Side-chain changes in a minibinder against a DUF4912 domain

The site on the DUF4912 domain-containing protein from Bacillaceae posed a problem of mixed chemistry. Its strands offered backbone groups for hydrogen bonding and a spread of aromatic and aliphatic side chains, while the neighbouring loops carried charges of both signs. A binder had to cover the nonpolar surface without stranding polar groups away from water. All structures and outcomes described here were a model's predictions, and none was measured in a laboratory.

The target sequence was: MKVKPADKRSVDEPAIRMLFRQPNSLVATWDIHPSWKKRLEEMFNIPWSDLPFALRLYDVTEREVKDDGLDSYVDYGINQESGQWIIFGIERGRTYCVDLGVRMLGGRFYPITRSNPVEVPS

The 86-residue starting binder was: MEELDKKLIKLMKFFVKNPKLLKESRKEAKKNGFKFQIKVIGELPRKGSDKTKPIYALEIDDPDNDISLEEIFSLFKKLILAFLKQ

Modelled complex:
Amino acid sequence: MKVKPADKRSVDEPAIRMLFRQPNSLVATWDIHPSWKKRLEEMFNIPWSDLPFALRLYDVTEREVKDDGLDSYVDYGINQESGQWIIFGIERGRTYCVDLGVRMLGGRFYPITRSNPVEVPS
Amino acid sequence: MEELDKKLIKLMKFFVKNPKLLKESRKEAKKNGFKFQIKVIGELPRKGSDKTKPIYALEIDDPDNDISLEEIFSLFKKLILAFLKQ
């Protein structure tokens, strides 16, 4: 048997994590390994510094299907550098997740990776 | 009852409603090593209601997570008061 298909990709894959932060906010952190920077540039034919990254926040309470974002999402453009976002105005008892992706002209969103779900305490 | 998140939302709303204040406050904070941005990033529908509520994002450059929400609140208050005294 030859290729271990996921080992290097699992380590190098883009990741975004989300945590609940008292009293009522979410903290999103993300990182994209340098090996993915070239892949994304080639995929979109856009230099890394110009890629229109965005976070898409979903309310996934009572939803297990990932067909498509319904009207229960918001988009926010982000800096490509690693950073921390604190999200306020969320509702207690709801469950949220966030996608990291690229938002092209015309509003099309290409998801790259999805966070863990986070339930906001009641 | 936790009041800090509500107080922060009020201050962030005030920044968004006053772009000149936000611009000057971001400039002043950066001089002291604190880079931040505030946006209203959308409104989410509420289950069982036709109404939506805005979602605020505070982007900060604090990779070690050294700055507490209390410190952010205190800084925002100081920035707003200083601007209003001008």

In the starting model, the binder's second strand paired with the target backbone at Ile86 and Phe88. Its first helix covered the target's Phe88, Pro23 and Asn24, and its first strand lay over Val74 and Tyr76. Each mutant was made from the running best and compared with it. Changed residues always belong to the binder.

With arginine in place of Lys39, predicted binding was essentially unchanged. This first-strand residue still lay against the target's Tyr76 and now hydrogen-bonded to it, but the binder's Leu44 and Ile60 lost nonpolar contacts. Gains and losses may have cancelled, and lysine was retained.

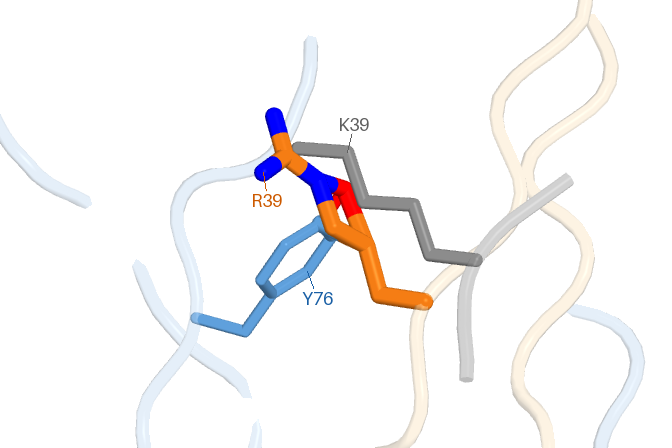
Arginine in place of Lys39 beside the target's Tyr76, with the old side chain gray, the new one orange and target residues blue. In every panel, a dashed line is a polar contact in that particular model; the discussion ignores those that don't recur across predictions.

Alanine in place of Ile41 was neither favored nor disfavored by the calculation. The smaller side chain still met the target's Val74 and Tyr76, and new hydrogen bonds from the binder's Lys39 and Pro45 backbone perhaps made up for the lost bulk. The starting design remained the running best.

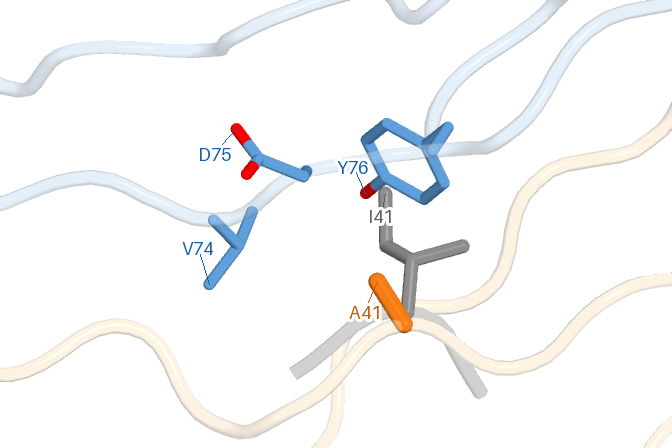
Alanine in place of Ile41, with the target's Val74, Asp75 and Tyr76.

The mutant with phenylalanine in place of Leu8 was predicted to bind about equally well. Either residue reached the target's Phe88 from the first helix, but with the larger ring the binder lost its hydrogen bonds to the target's Arg21 and the contact between its Leu58 and the target's Ile86. The change was not adopted.

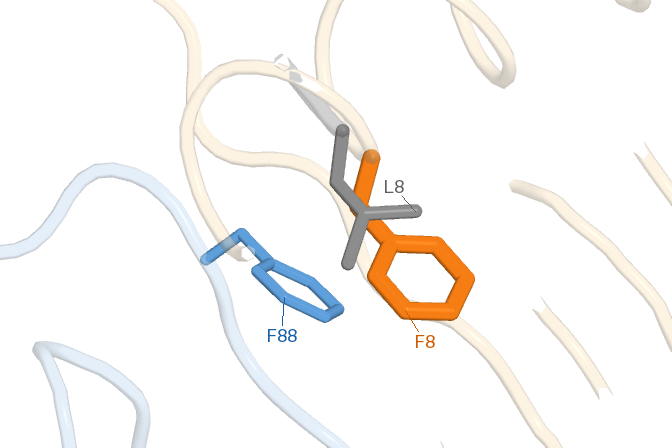
Phenylalanine in place of Leu8, next to the target's Phe88.

Arginine in place of Tyr56 gave a far poorer predicted binder, which the model could not dock reliably. Tyr56 had formed a backbone hydrogen bond with the target's Phe88. Arginine could in principle make the same bond, so the tyrosine ring may have mattered for supporting the second strand.

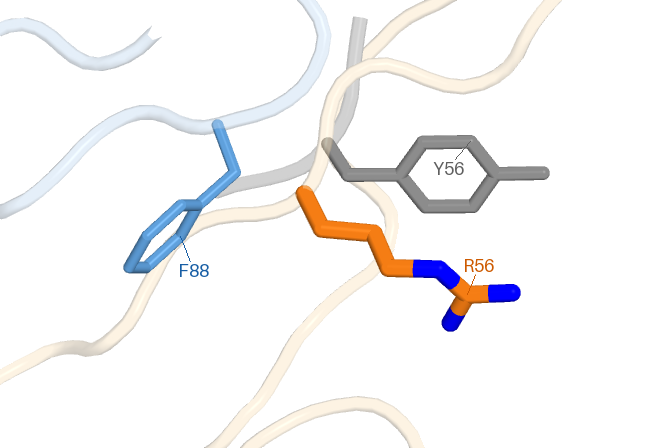
Arginine in place of Tyr56, with the target's Phe88.

Leucine in place of Arg46 improved predicted binding. The arginine, in a loop, had formed a salt bridge with the target's Glu91, whereas leucine made no consistent contact. The contacts did not explain the gain, although exposed salt bridges often contribute little because water solvates both partners well. This mutant became the running best.

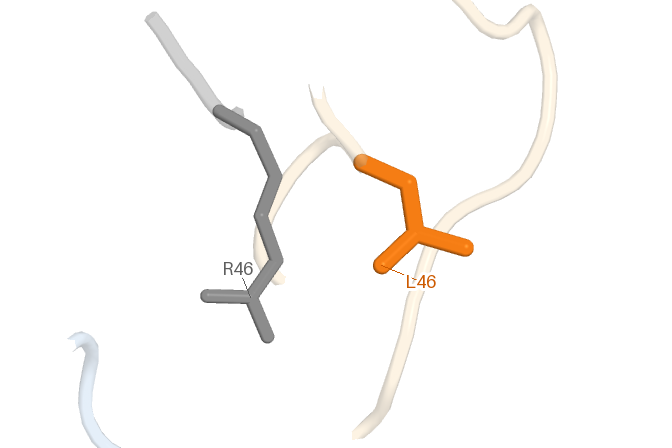
Leucine in place of Arg46, with the old binder laid onto the new pose and no target residue near enough to draw.

Serine in place of Ala57, together with tyrosine in place of Ile60, was computed to be strongly unfavorable. Position 57 still met the target's Trp85, and position 60 kept its contacts with Gln84 and Ile86, but the binder shifted and its Leu58 left the target's Ile86. Either a hydroxyl beside Trp85 or a bulky ring on the paired strand could have been responsible.

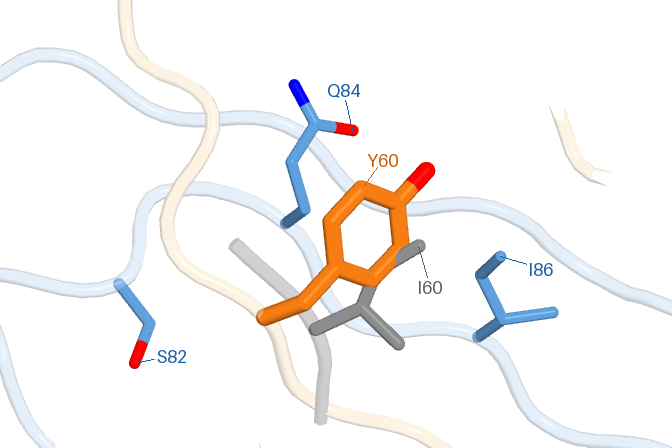
Tyrosine in place of Ile60, with the target's Ser82, Gln84 and Ile86.

Predicted binding fell sharply with serine in place of Leu4, and no dependable complex emerged. The leucine had only grazed the target's Pro23, too little to account for the loss. Serine favors helices less than leucine does and may have unsettled the start of the first helix.

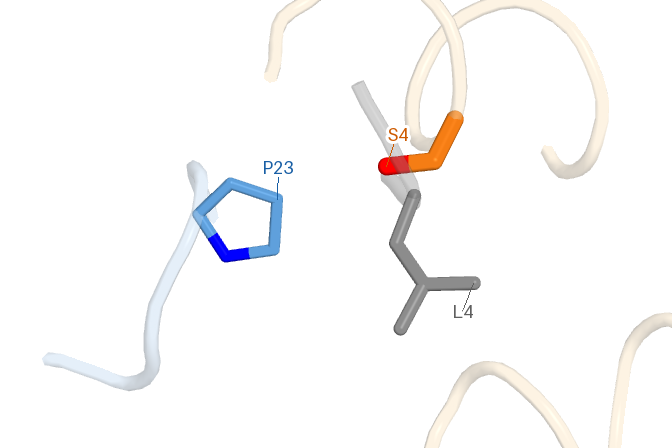
Serine in place of Leu4, near the target's Pro23.

Tryptophan in place of Asp5 was disfavored by the calculation. Aspartate had rested against the target's Pro23 and Phe88, while tryptophan met Pro23 and Asn24, and the binder's Lys53 gained contact with the target's Gly89. The indole may have fitted this corner poorly, or the helix may have missed an acidic residue near its amino terminus.

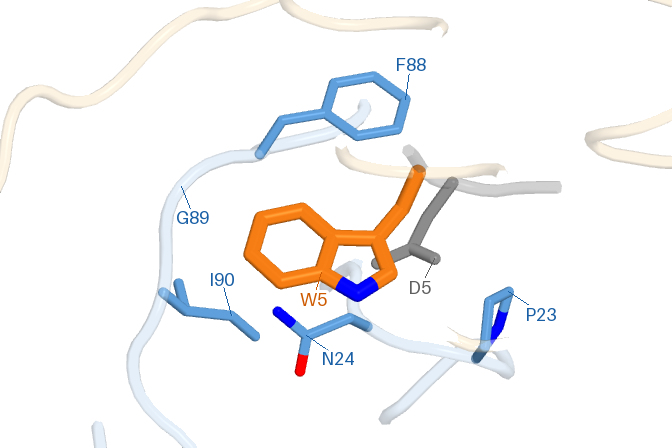
Tryptophan in place of Asp5, with the target's Pro23, Asn24, Phe88, Gly89 and Ile90.

A mutant with arginine in place of Asp5 and histidine in place of Tyr56 was predicted to bind much worse. Both original residues had engaged the target's Phe88, the tyrosine through its backbone, and without them the binder's placement became uncertain. Each position had already resisted another substitution, so neither change could be singled out.

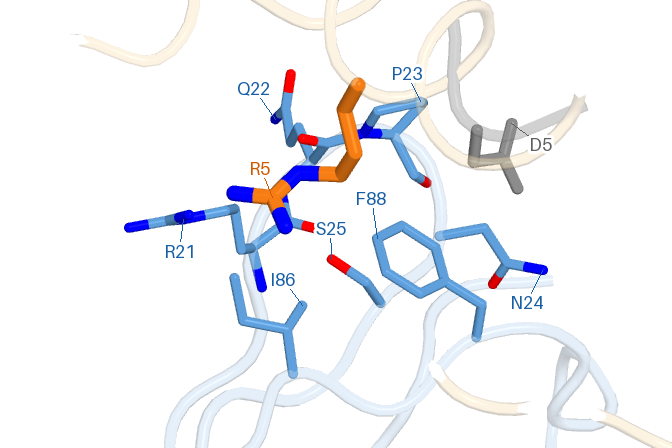
Arginine in place of Asp5, laid onto the earlier design's pose, with the target's Arg21, Gln22, Pro23, Asn24, Ser25, Ile86 and Phe88.

Glutamate in place of Lys53 greatly reduced predicted binding. The lysine, on the second strand, had lightly brushed the target's Gly89 and Ile90. Glutamate held no lasting contact, and the binder moved, bringing its Asp61 against the target's Ser82. Repulsion from the target's nearby Glu91 was a plausible cause.

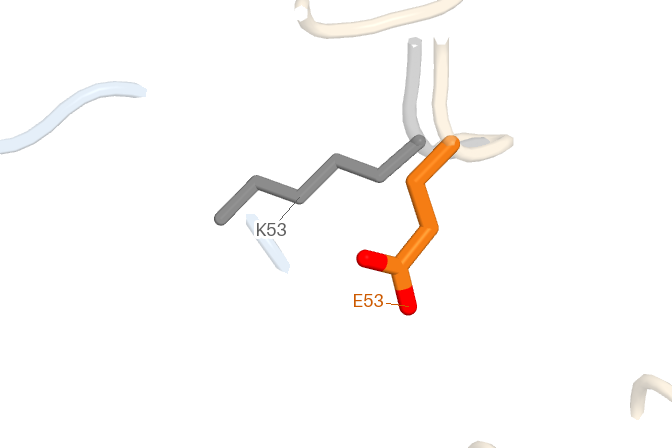
Glutamate in place of Lys53, with the old binder laid onto the new pose and no target residue within drawing range.

Alanine in place of Ile41, now on the Leu46 background, produced a poorer predicted binder. Here the isoleucine reached the target's Tyr76, Trp85 and Ile87, whereas alanine met only Val74 and Tyr76. The same change had been neutral earlier, which suggested that the larger side chain mattered when the pose let it reach Trp85 and Ile87.

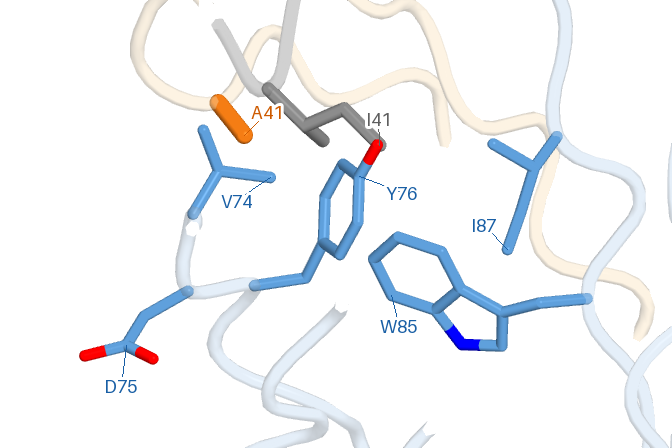
Alanine in place of Ile41, with the target's Val74, Asp75, Tyr76, Trp85 and Ile87.

The combination of arginine in place of Lys53 and glycine in place of Ala57 was computed to be unfavorable. Arginine gained hydrogen bonds to the target backbone at Gly89 and Ile90, but glycine only skimmed Trp85 and Ile86, where alanine had sat against Trp85. Losing the methyl group and loosening the strand may have outweighed the new bonds, though the changes were not tested separately.

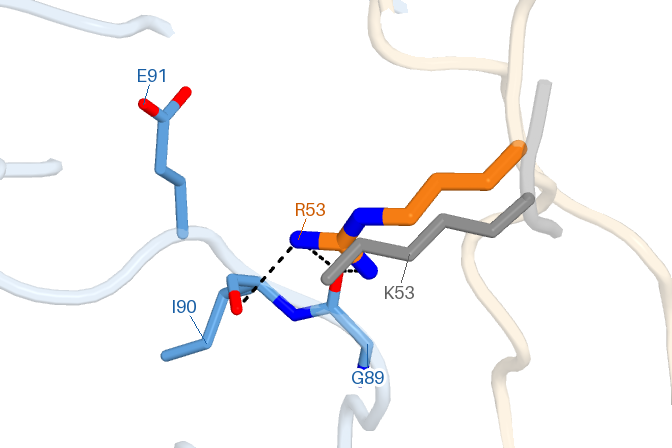
Arginine in place of Lys53, with the target's Gly89, Ile90 and Glu91.

With arginine in place of Leu44, predicted binding was reduced. This first-strand leucine had lain against the target's Ile90, while arginine met Gly89 and hydrogen-bonded to its backbone. That bond apparently did not repay the loss of a nonpolar contact.

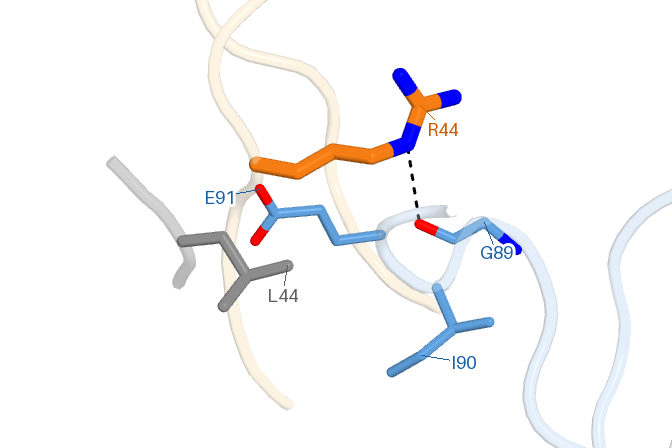
Arginine in place of Leu44, with the target's Gly89, Ile90 and Glu91.

The calculation disfavored serine in place of Gly42. The glycine's faint contact with the target's Val74 disappeared, although the binder's Ile55 gained one with Ile87. These small differences left the result unexplained, and the design carrying only Leu46 remained the running best.

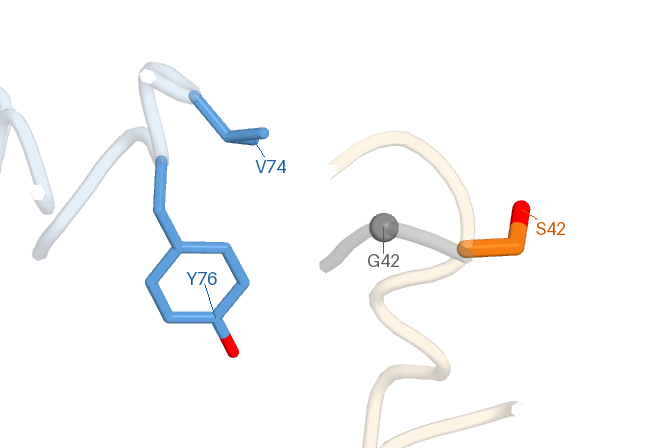
Serine in place of Gly42, near the target's Val74 and Tyr76.

Valine in place of Leu8 made a far better predicted binder. Like leucine, it touched the target's Phe88, and a salt bridge appeared elsewhere between the binder's Lys51 and the target's Glu91. Since phenylalanine had brought no benefit here, the shorter side chain may have let the helix settle more comfortably over Phe88. Valine was carried forward with Leu46.

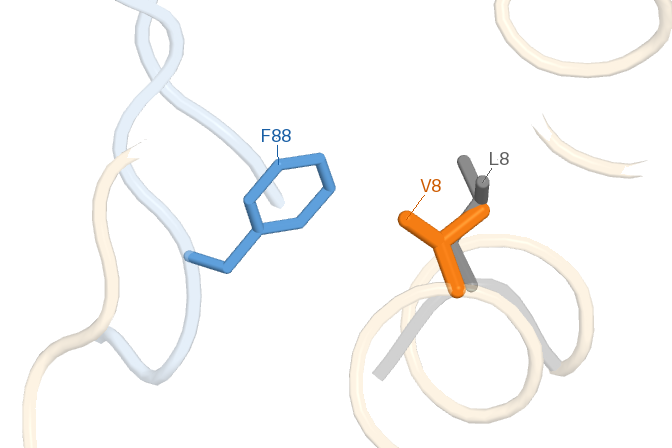
Valine in place of Leu8, next to the target's Phe88.

Lysine in place of Pro45, combined with leucine in place of Ala57, was favored by the calculation. Proline had only skirted the target's Asp59, Ser72 and Tyr73, whereas lysine formed a salt bridge with Asp68. Leucine kept alanine's contacts with the target's Tyr76 and Trp85 and extended them to Ile87. The binder's Glu59 also exchanged a hydrogen bond to the target's Ser82 for bonds to Asn79 and Trp85, while its Lys39 and Leu44 lost some contact. Either change could have supplied the gain, and both entered the running best.

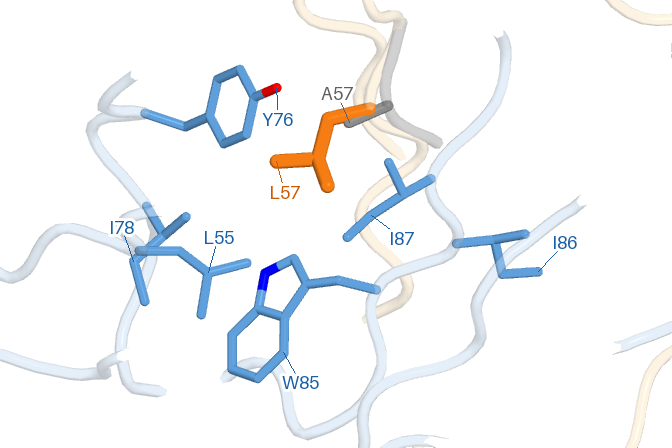
Leucine in place of Ala57, with the target's Leu55, Tyr76, Ile78, Trp85, Ile86 and Ile87.

Tryptophan in place of Lys53 was predicted to bind far worse, leaving the model without a trustworthy arrangement. By this stage the lysine formed a salt bridge with the target's Glu91, which a neutral indole could not reproduce. Like the glutamate result, this suggested a preference for positive charge here.

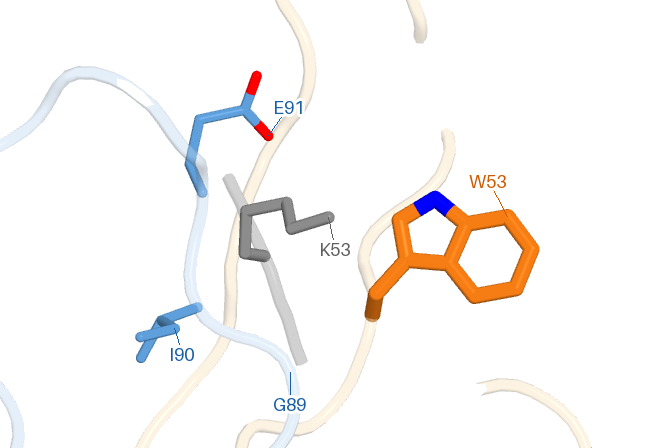
Tryptophan in place of Lys53, laid onto the earlier design's pose, with the target's Gly89, Ile90 and Glu91.

Arginine in place of Ile55 was computed to be highly unfavorable, and the binder found no convincing position. The isoleucine had nestled among the target's Leu57, Tyr76, Gly89 and Ile90. Burying a charged group in this largely nonpolar setting would probably have been costly.

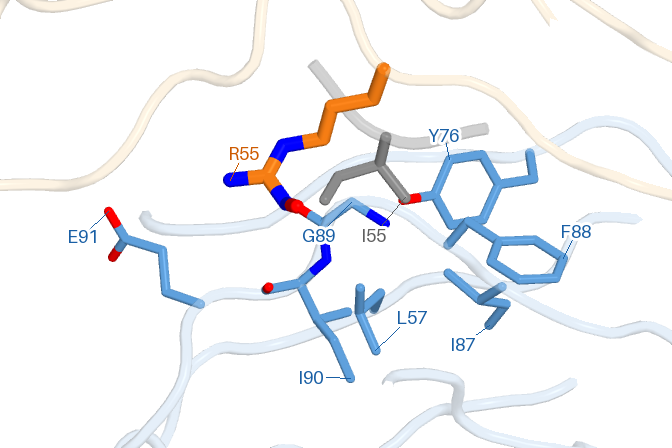
Arginine in place of Ile55, with the target's Leu57, Tyr76, Ile87, Phe88, Gly89, Ile90 and Glu91.

The best design overall therefore carried Val8, Lys45, Leu46 and Leu57. It was a far better predicted binder than the starting design, and its interface was modelled with confidence.

Its sequence was: MEELDKKVIKLMKFFVKNPKLLKESRKEAKKNGFKFQIKVIGELKLKGSDKTKPIYLLEIDDPDNDISLEEIFSLFKKLILAFLKQ

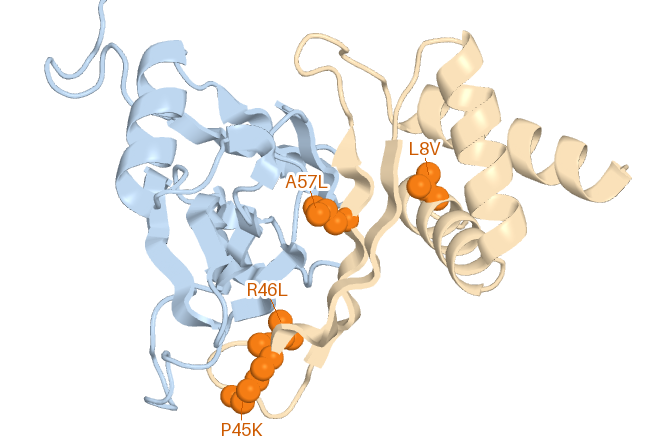
The final complex, with the target pale blue, the binder pale orange and the side chains that differ from the start as orange spheres.

Taken together, the predictions favored a binder whose Tyr56, Leu58 and Ile60 paired through their backbones with the target strand running from Gly83 to Phe88. Alongside this pairing they favored aliphatic side chains at binder positions 41, 44, 55 and 57, covering the target surface around Val74, Tyr76, Trp85, Ile87 and Ile90. The target's Phe88 was best served by a small nonpolar residue at position 8, accompanied by Ile9, Met12 and Leu69. At the rim, the favored design had lysine at 53 facing the target's Glu91, lysine at 45 facing Asp68, and leucine rather than arginine at 46, although Lys45 and Leu57 were only ever assessed together.

The predictions argued against arginine at binder positions 44, 55 and 56, an acidic or bulky aromatic residue at 53, tryptophan at 5, and serine at 4 or 42. Serine or glycine at 57 also appeared only in poorer predicted binders, each with a second change. On the whole, the calculations favored well-fitted nonpolar contacts and intact strand pairing over additional hydrogen bonds.